# Refining a minibinder against a head-to-tail stopper

The target is the head-to-tail stopper from Micrococcales.

Target sequence: MGSMRHRGGETVTLHPLIDGAEDAHGNPIEEWGPDVERKKCAIEPRVHEVDTELGRSAVIYGFNVYDTFDSPVAEKDEMTVRGVRCKVDGEIARWLNPFTGQPKGSVITLKRVDG

Starting minibinder sequence: SKFEEIKKEAREVIKKMKDSLLDELRKELKKIDPKDEISRPRYFFYLDYLKDNYSDVEKKYKNVLSKEDKKWIKQEKEEIERVKKELEQ

Predicted complex (target, then binder):
């Protein structure tokens, strides 16, 4: 029941991690469940300015995704945003109205997966 | 009475919205340049959060809110919409 709407929002893809996946020899592996689309999300790039020998440049290292309160994303999942594979960076913030308890939205902080 | 209890509760909620919610979100809003397309989604998220909170409280306490508090909520919501429309142009 997230009531906030994101005008002009974008679709992002959730990649759920399958807990406890193993190969045929019992070795732990990363296995991903079916993709889940999240429509009408607002997207905010996370940007660092870095100084290099060639001058200052802006580097996008991740995104903040604004989704509904009941977004199915978990902290061990990954997401693709604007074609960029990302992992969840920290805890997902679930926002409530502090006076009525009504669910309002979630903020999912993502970091690009290196390599 | 139950009516007087709800009326007192409404006054306390309005006070907390003015004193706590606005102060915290104003600090966050000051960190954001709303004309910067990169950070505008966060600015709109905070504005929408405020507006939705005002609407929830207005709905919950519809029958017990003072005329002054109803006017304040209406003015706050209208200002948020005005700001969003300016930035969307």
């Amino acid at each position: 029941m997230g009531s906030m709407r994101h005008r002009g929002g974008e679709t992002v893809t959730l990649h759920p991690l399958i807990d406890g996946a193993e190969d045929a020899h019992g070795n732990p592996i990363e296995e991903w469940g079916p993709d889940v689309e999240r429509k009408k999300c607002a997207i905010e790039p996370r940007v660092h300015e870095v100084d290099t020998e060639l001058g200052r440049s802006a580097v996008i290292y991740g995104f903040n995704v604004y989704d509904t309160f009941d977004s199915p994303v978990a902290e061990k999942d990954e997401m693709t945003v604007r074609g960029v594979r990302c992992k969840v960076d920290g805890e997902i913030a679930r926002w409530l109205n502090p006076f009525t308890g009504q669910p309002k939205g979630s903020v999912i902080t993502l970091k690009r997966v290196d390599g | 009475s139950k009516f007087e209890e709800i009326k007192k509760e409404a006054r306390e909620v309005i006070k907390k919205m003015k004193d706590s919610l606005l102060d915290e979100l104003r600090k966050e809003l000051k960190k954001i340049d709303p004309k910067d397309e990169i950070s505008r989604p966060r600015y709109f998220f905070y504005l929408d959060y405020l507006k939705d909170n005002y609407s929830d409280v207005e709905k919950k306490y519809k029958n017990v809110l003072s005329k002054e508090d109803k006017k304040w909520i209406k003015q706050e919501k209208e200002e948020i919409e005005r700001v969003k429309k300016e930035l969307e142009q």

All structures and binding effects here are computed, and would need experiments to confirm them.

## 1. M17W and Y46L

In the starting design, our first parent, binder Met17 rests on target Phe99 and binder Tyr46 on target Trp95. Does the variant with M17W and Y46L hold the target more tightly?

Seemingly not; its predicted grip loosens. No reliable bound structure emerges, and either substitution could be responsible. We keep the parent, as we do whenever a trial fails to improve on it.

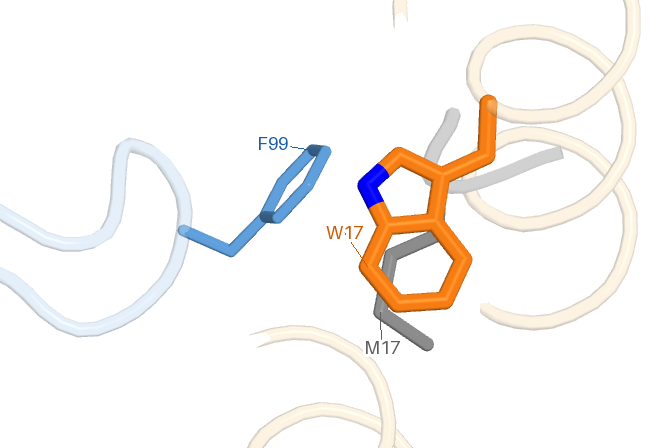
M17W beside target Phe99, with the old side chain gray, the new one orange and the target blue. These views use one predicted model apiece and draw its polar contacts as dashes; the text goes by what most predictions agree on, which may be fewer bonds.

## 2. Y49V

Binder Tyr49 touches target Met4, Trp95, Leu96 and Lys104, and hydrogen-bonds to the Leu96 backbone. Any binding penalty from Y49V?

Yes, a penalty is predicted. The variant's placement is uncertain, but valine has no hydroxyl and is probably too short to span those neighbours.

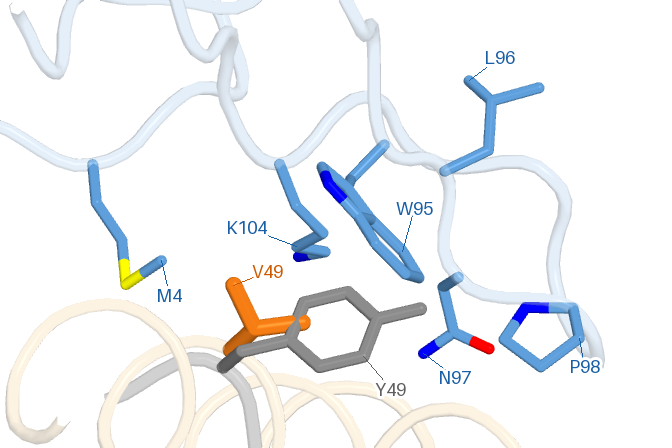
Y49V among target Met4, Trp95, Leu96 and Lys104.

## 3. R42E

Binder Arg42 lies against target Tyr66 and forms a salt bridge with target Glu44. With R42E, is binding tightened or loosened?

Greatly loosened, by the look of the prediction, which settles on no clear complex. Reversing the charge probably turns attraction to Glu44 into repulsion.

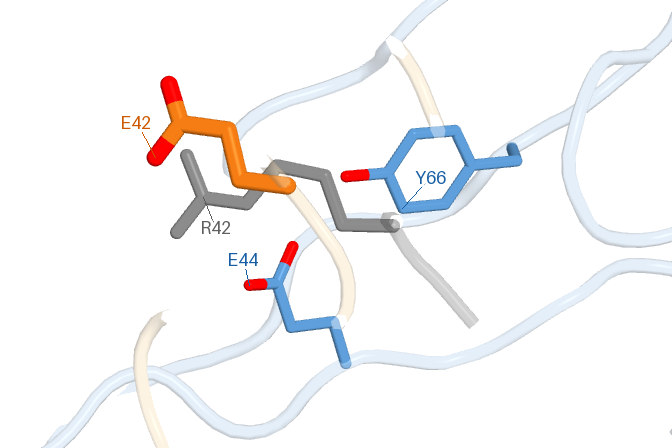
R42E beside target Glu44 and Tyr66.

## 4. R42N and F45I

Near Arg42 and its salt bridge, binder Phe45 sits among target Met4, Tyr66, Trp95 and Val107. Is the interaction likely to be reinforced by R42N with F45I?

No, it is predicted to be badly undermined. The new contacts are unresolved. Losing the charge or the aromatic ring could each be costly, and this trial cannot separate them.

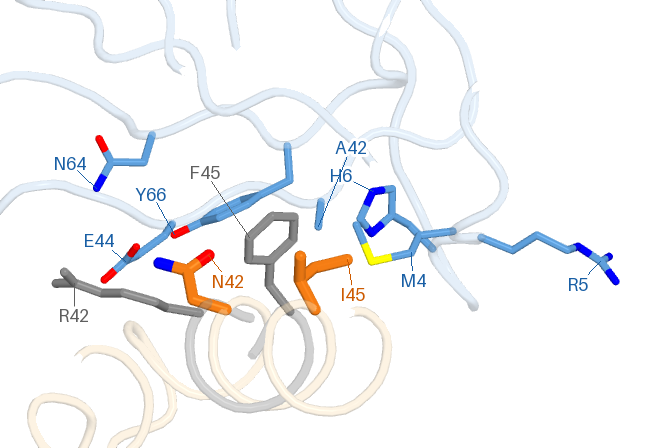
R42N and F45I laid onto the parent's pose, near target Met4, Glu44 and Tyr66.

## 5. K84I

Lys84, on the binder's third helix, makes no lasting contact with the target. Is K84I an upgrade?

Yes, a large predicted upgrade, and it joins the parent. Ile84 packs against target Arg7, which also gains a contact with binder Phe44 and a salt bridge with binder Asp48. Binder Phe45 now reaches target His6. Removing a positive charge plausibly lets Arg7 settle against the binder.

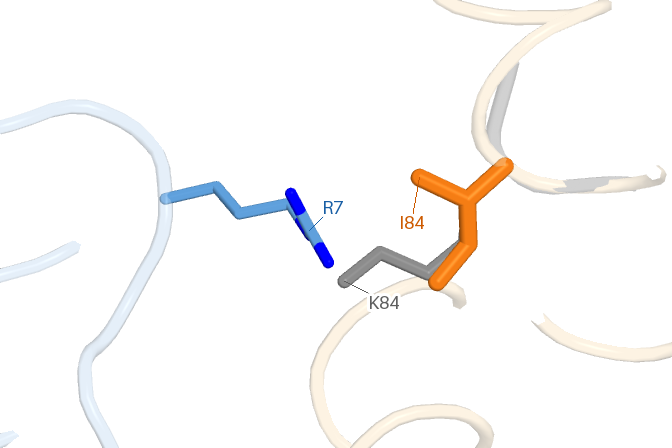
K84I beside target Arg7.

## 6. S55A

Ser55, on the binder's second helix, has no regular partner on the target. Is S55A expected to increase affinity?

No; a decrease is expected. Ala55 finds no partner either. Elsewhere, binder Leu25 meets target Trp95 while binder Lys16 leaves target Phe99, shifts that do not clearly explain the loss.

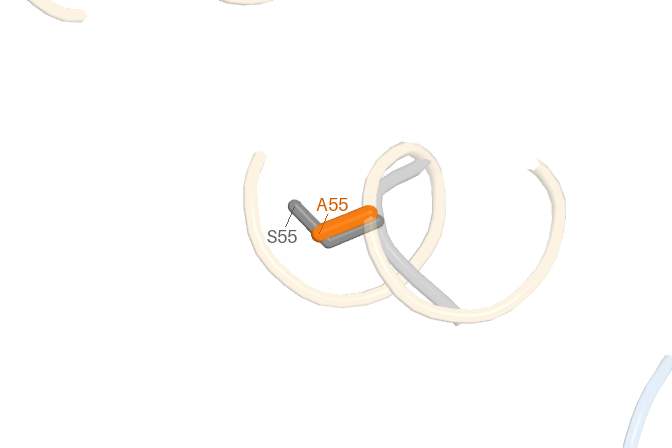
S55A, with no target residue close enough to draw.

## 7. F44D and D56Q

Binder Phe44 leans on target Arg7. Binder Asp56 hydrogen-bonds to the target's Asn97, touches its Gln102 and pairs with its Lys104. Does the variant with F44D and D56Q hold on more tightly?

Seemingly not; its computed grip loosens sharply, leaving no trustworthy arrangement. The cause could be the lost ring beside Arg7, the lost charge beside Lys104, or both.

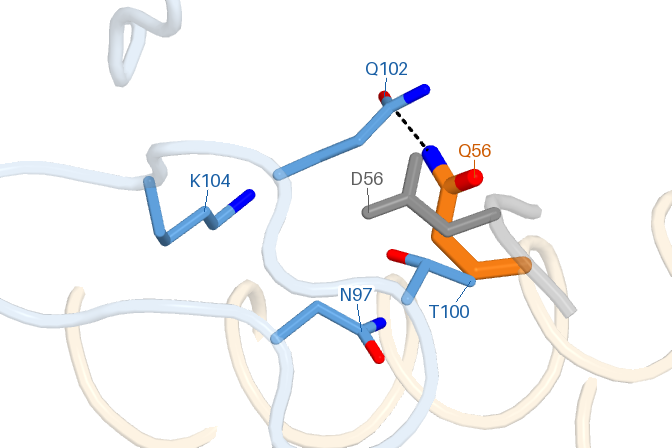
D56Q near target Asn97, Gln102 and Lys104.

## 8. I84D

Binder Ile84 rests against target Arg7. Any binding penalty from I84D?

None is predicted, and no bonus either, so Ile84 stays. Asp84 forms salt bridges with target Arg5 and Arg7, while, among other shifts, binder Phe45 and Tyr49 lose target Met4. That such different side chains perform alike suggests the earlier gain owed much to removing lysine.

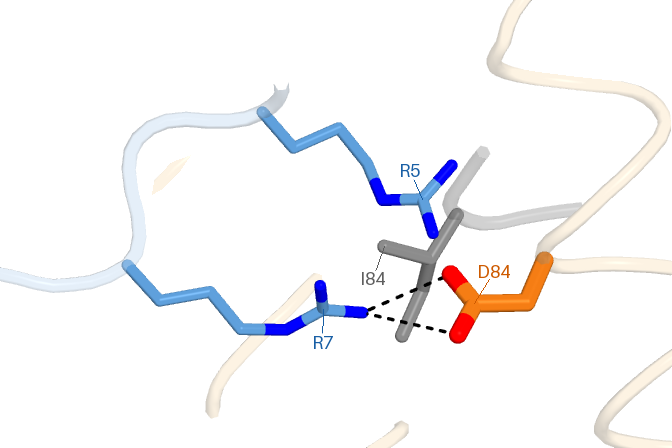
I84D beside target Arg5 and Arg7.

## 9. Y46L and D52E

Binder Tyr46 touches target Trp95, and binder Asp52 touches target Met4 and Lys104. With Y46L and D52E, is binding tightened or loosened?

Tightened, according to the prediction, and both enter the parent. Leu46 keeps the Trp95 contact, and Glu52 adds a salt bridge to Lys104, although binder Arg42 loses its bridge to target Glu44. Glutamate's longer reach may help, but neither substitution is tested alone.

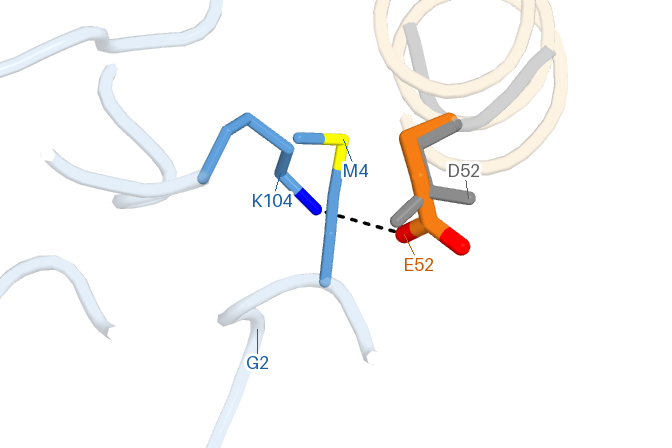
D52E near target Met4 and Lys104.

## 10. K16M and S39P

Binder Lys16 lies against target Phe99, while binder Ser39 only grazes target Glu44. Is the interaction likely to be reinforced by K16M with S39P?

No, it is predicted to be severely undermined, with no dependable structure to inspect. Proline might distort the start of the second helix, or methionine might alter the packing around Phe99.

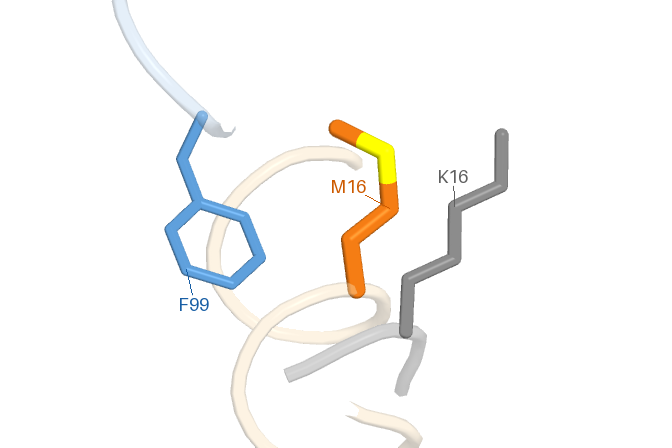
K16M beside target Phe99.

## 11. S20D and S39K

Ser20, on the binder's first helix, has no consistent target contact, and binder Ser39 just brushes target Glu44. Is S20D with S39K an upgrade?

Yes, a predicted upgrade, and both are carried forward. Lys39 forms a salt bridge with Glu44, and binder Arg42 gains packing against target Tyr66 and Trp95. The new charge pair is a tempting explanation, though Asp20, still without a partner, could contribute indirectly.

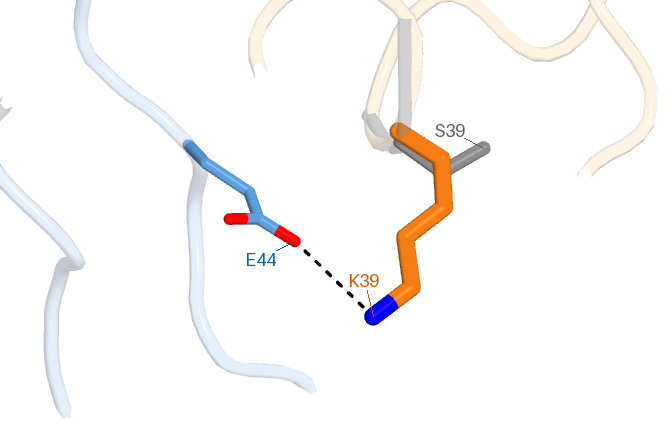
S39K beside target Glu44.

## 12. L46F

Binder Leu46 sits against target Trp95. Is L46F expected to increase affinity?

No; a large decrease is expected. Phe46 still touches Trp95, but binder Arg42 trades that residue for target Glu44, and binder Ile38 loses target Val47. The bulkier ring may push its neighbours out of position, so keeping a contact need not mean keeping the fit.

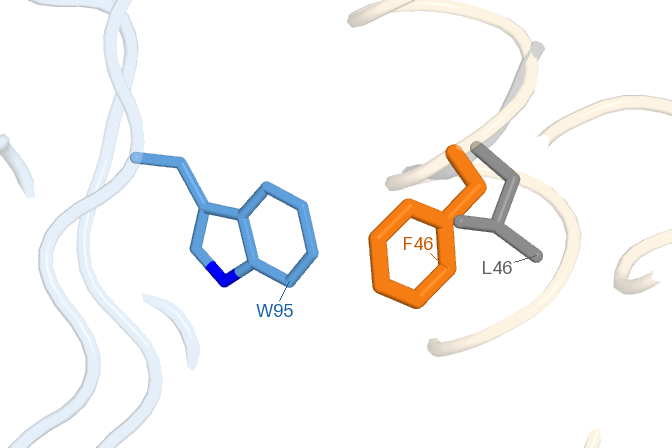
L46F beside target Trp95.

## 13. M17L and D56S

Binder Met17 contacts target Phe99, and binder Asp56 engages target Asn97, Gln102 and Lys104. Does the variant with M17L and D56S hold the target more tightly?

Seemingly not; its modelled grip is far looser and its position unclear. Serine lacks the charge to pair with Lys104, though branched leucine might also suit Phe99 less than flexible methionine does.

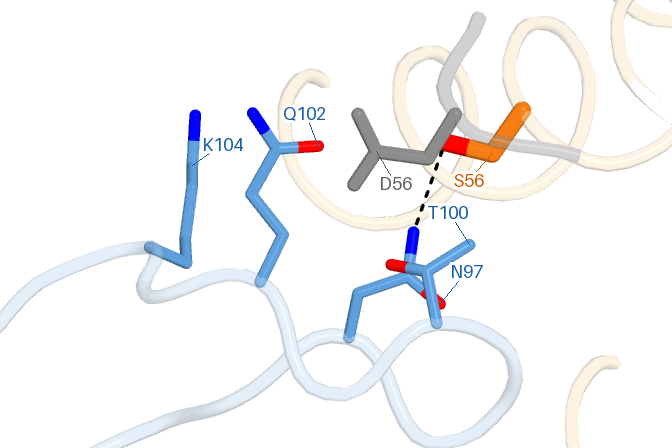
D56S near target Asn97, Gln102 and Lys104.

## 14. D56E and E81K

Binder Asp56 links target Asn97 and Lys104, whereas Glu81, on the binder's third helix, has no stable target contact. Any binding penalty from D56E with E81K?

Yes, a heavy predicted penalty, and no convincing complex. Glutamate keeps the charge at 56 but may be too long for that polar network. Alternatively, E81K may hurt by making the helix near target Arg7 more positive.

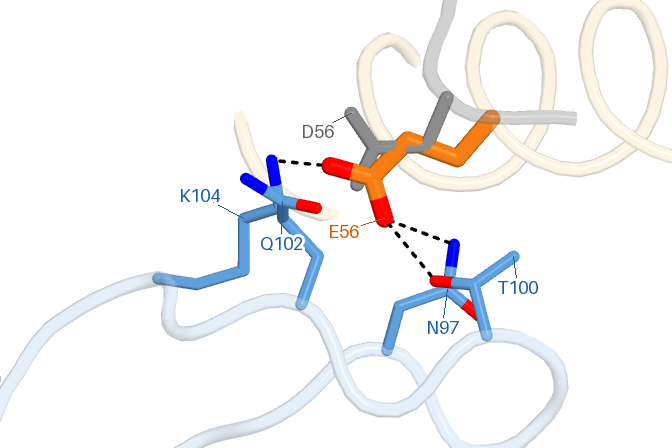
D56E near target Asn97, Gln102 and Lys104.

## 15. N53T

Binder Asn53 touches and hydrogen-bonds to target Asn97. With N53T, is binding tightened or loosened?

Seemingly neither, as computed, so Asn53 remains. Thr53 holds Asn97 through a backbone hydrogen bond and also touches target Phe99. One small polar side chain apparently can stand in for the other.

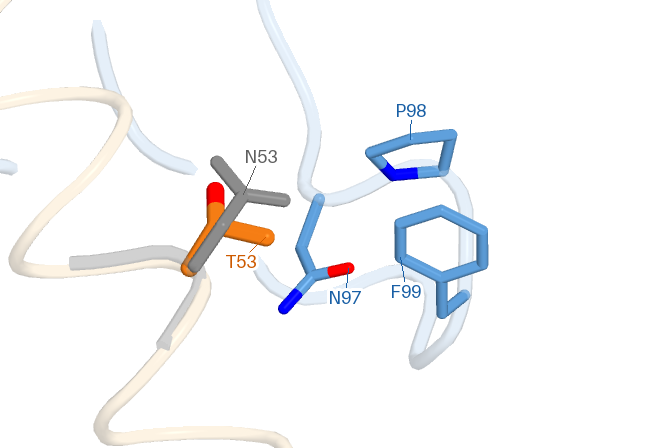
N53T beside target Asn97, Pro98 and Phe99.

## 16. K39E and E52F

Binder Lys39 pairs with target Glu44, while binder Glu52 pairs with target Lys104 and touches target Met4. Is the interaction likely to be reinforced by K39E with E52F?

No, the prediction has it greatly undermined. The variant cannot be placed with assurance, but neither new side chain can make the old salt bridge, and Glu39 would probably repel Glu44.

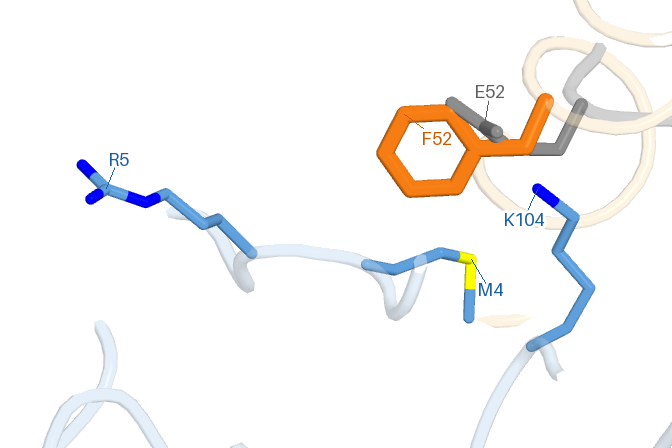
E52F near target Met4, Arg5 and Lys104.

## 17. F45Y and E52K

Binder Phe45 nestles among target Met4, His6, Tyr66, Trp95 and Val107, and binder Glu52 bridges to target Lys104. Is F45Y with E52K an upgrade?

No, a steep predicted downgrade, with the geometry left in doubt. The added hydroxyl may fit poorly in a largely hydrophobic pocket, and Lys52 may repel Lys104. Either could account for the result.

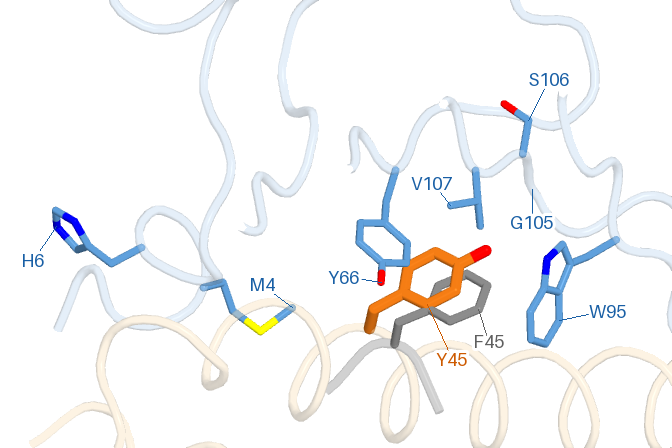
F45Y among target Met4, His6, Tyr66, Trp95 and Val107.

## 18. L46M and I84E

Binder Leu46 contacts target Trp95, and binder Ile84 contacts target Arg7. Is L46M with I84E expected to increase affinity?

No; a large decrease is expected. Neither new residue keeps a steady hold on the target, and binder Lys39, Arg42 and Phe45 lose their links to target Glu44, Trp95 and His6, respectively. Since aspartate is tolerated at 84, negative charge alone is an unlikely cause; glutamate's length or methionine's fit may matter more.

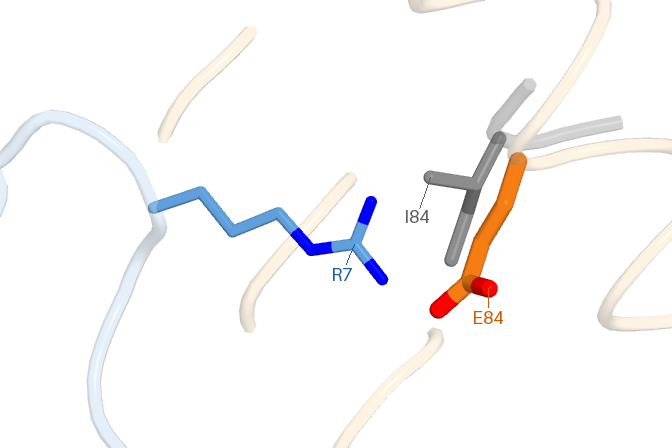
I84E beside target Arg7.

## 19. F45T

Binder Phe45 occupies the pocket lined by target Met4, His6, Tyr66, Trp95 and Val107. Does the F45T variant hold on more tightly?

Seemingly not; its predicted grip loosens greatly. Thr45 touches only Tyr66. Binder Arg42 shifts from Trp95 toward target Glu44 and a hydrogen bond with Tyr66, and binder Phe44 loses target Arg7. Threonine is probably too small and polar to fill the pocket.

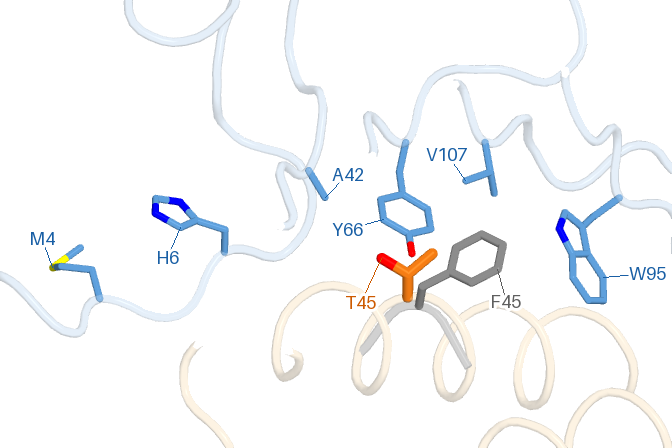
F45T among target Met4, His6, Tyr66, Trp95 and Val107.

## What this target wants from a binder

The best design is the parent made in trial 11. It carries S20D, S39K, Y46L, D52E and K84I, and is predicted to bind far better than the start, with a confidently modelled interface.

Final sequence: SKFEEIKKEAREVIKKMKDDLLDELRKELKKIDPKDEIKRPRYFFLLDYLKENYSDVEKKYKNVLSKEDKKWIKQEKEEIERVIKELEQ

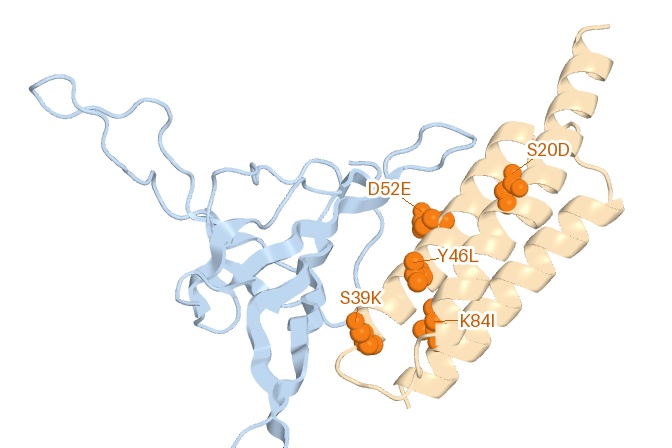
The final complex, with the target pale blue, the binder pale orange and the side chains that differ from the start as orange spheres.

The predictions favor an aromatic centre on the binder's second helix: Phe45 in the pocket by target Tyr66 and Trp95, and Tyr49 reaching the backbone of target Leu96. Beside them, position 46 does much better with leucine than with phenylalanine. On the first helix, Val13, Lys16, Met17 and Leu21 surround target Phe99, though none is tested alone.

Around that centre, the predictions favor complementary charges: binder Lys39 and Arg42 near target Glu44, and binder Glu52 and Asp56 near target Lys104. Except for Arg42, this evidence comes from paired substitutions. Binder position 53 accepts asparagine or threonine against target Asn97, and position 84 accepts isoleucine or aspartate against target Arg7.

The choices to avoid, on these predictions, are small side chains at binder positions 45 and 49, phenylalanine at 46, alanine at 55, and charges that match their target neighbours, such as glutamate at 42 or lysine at 84.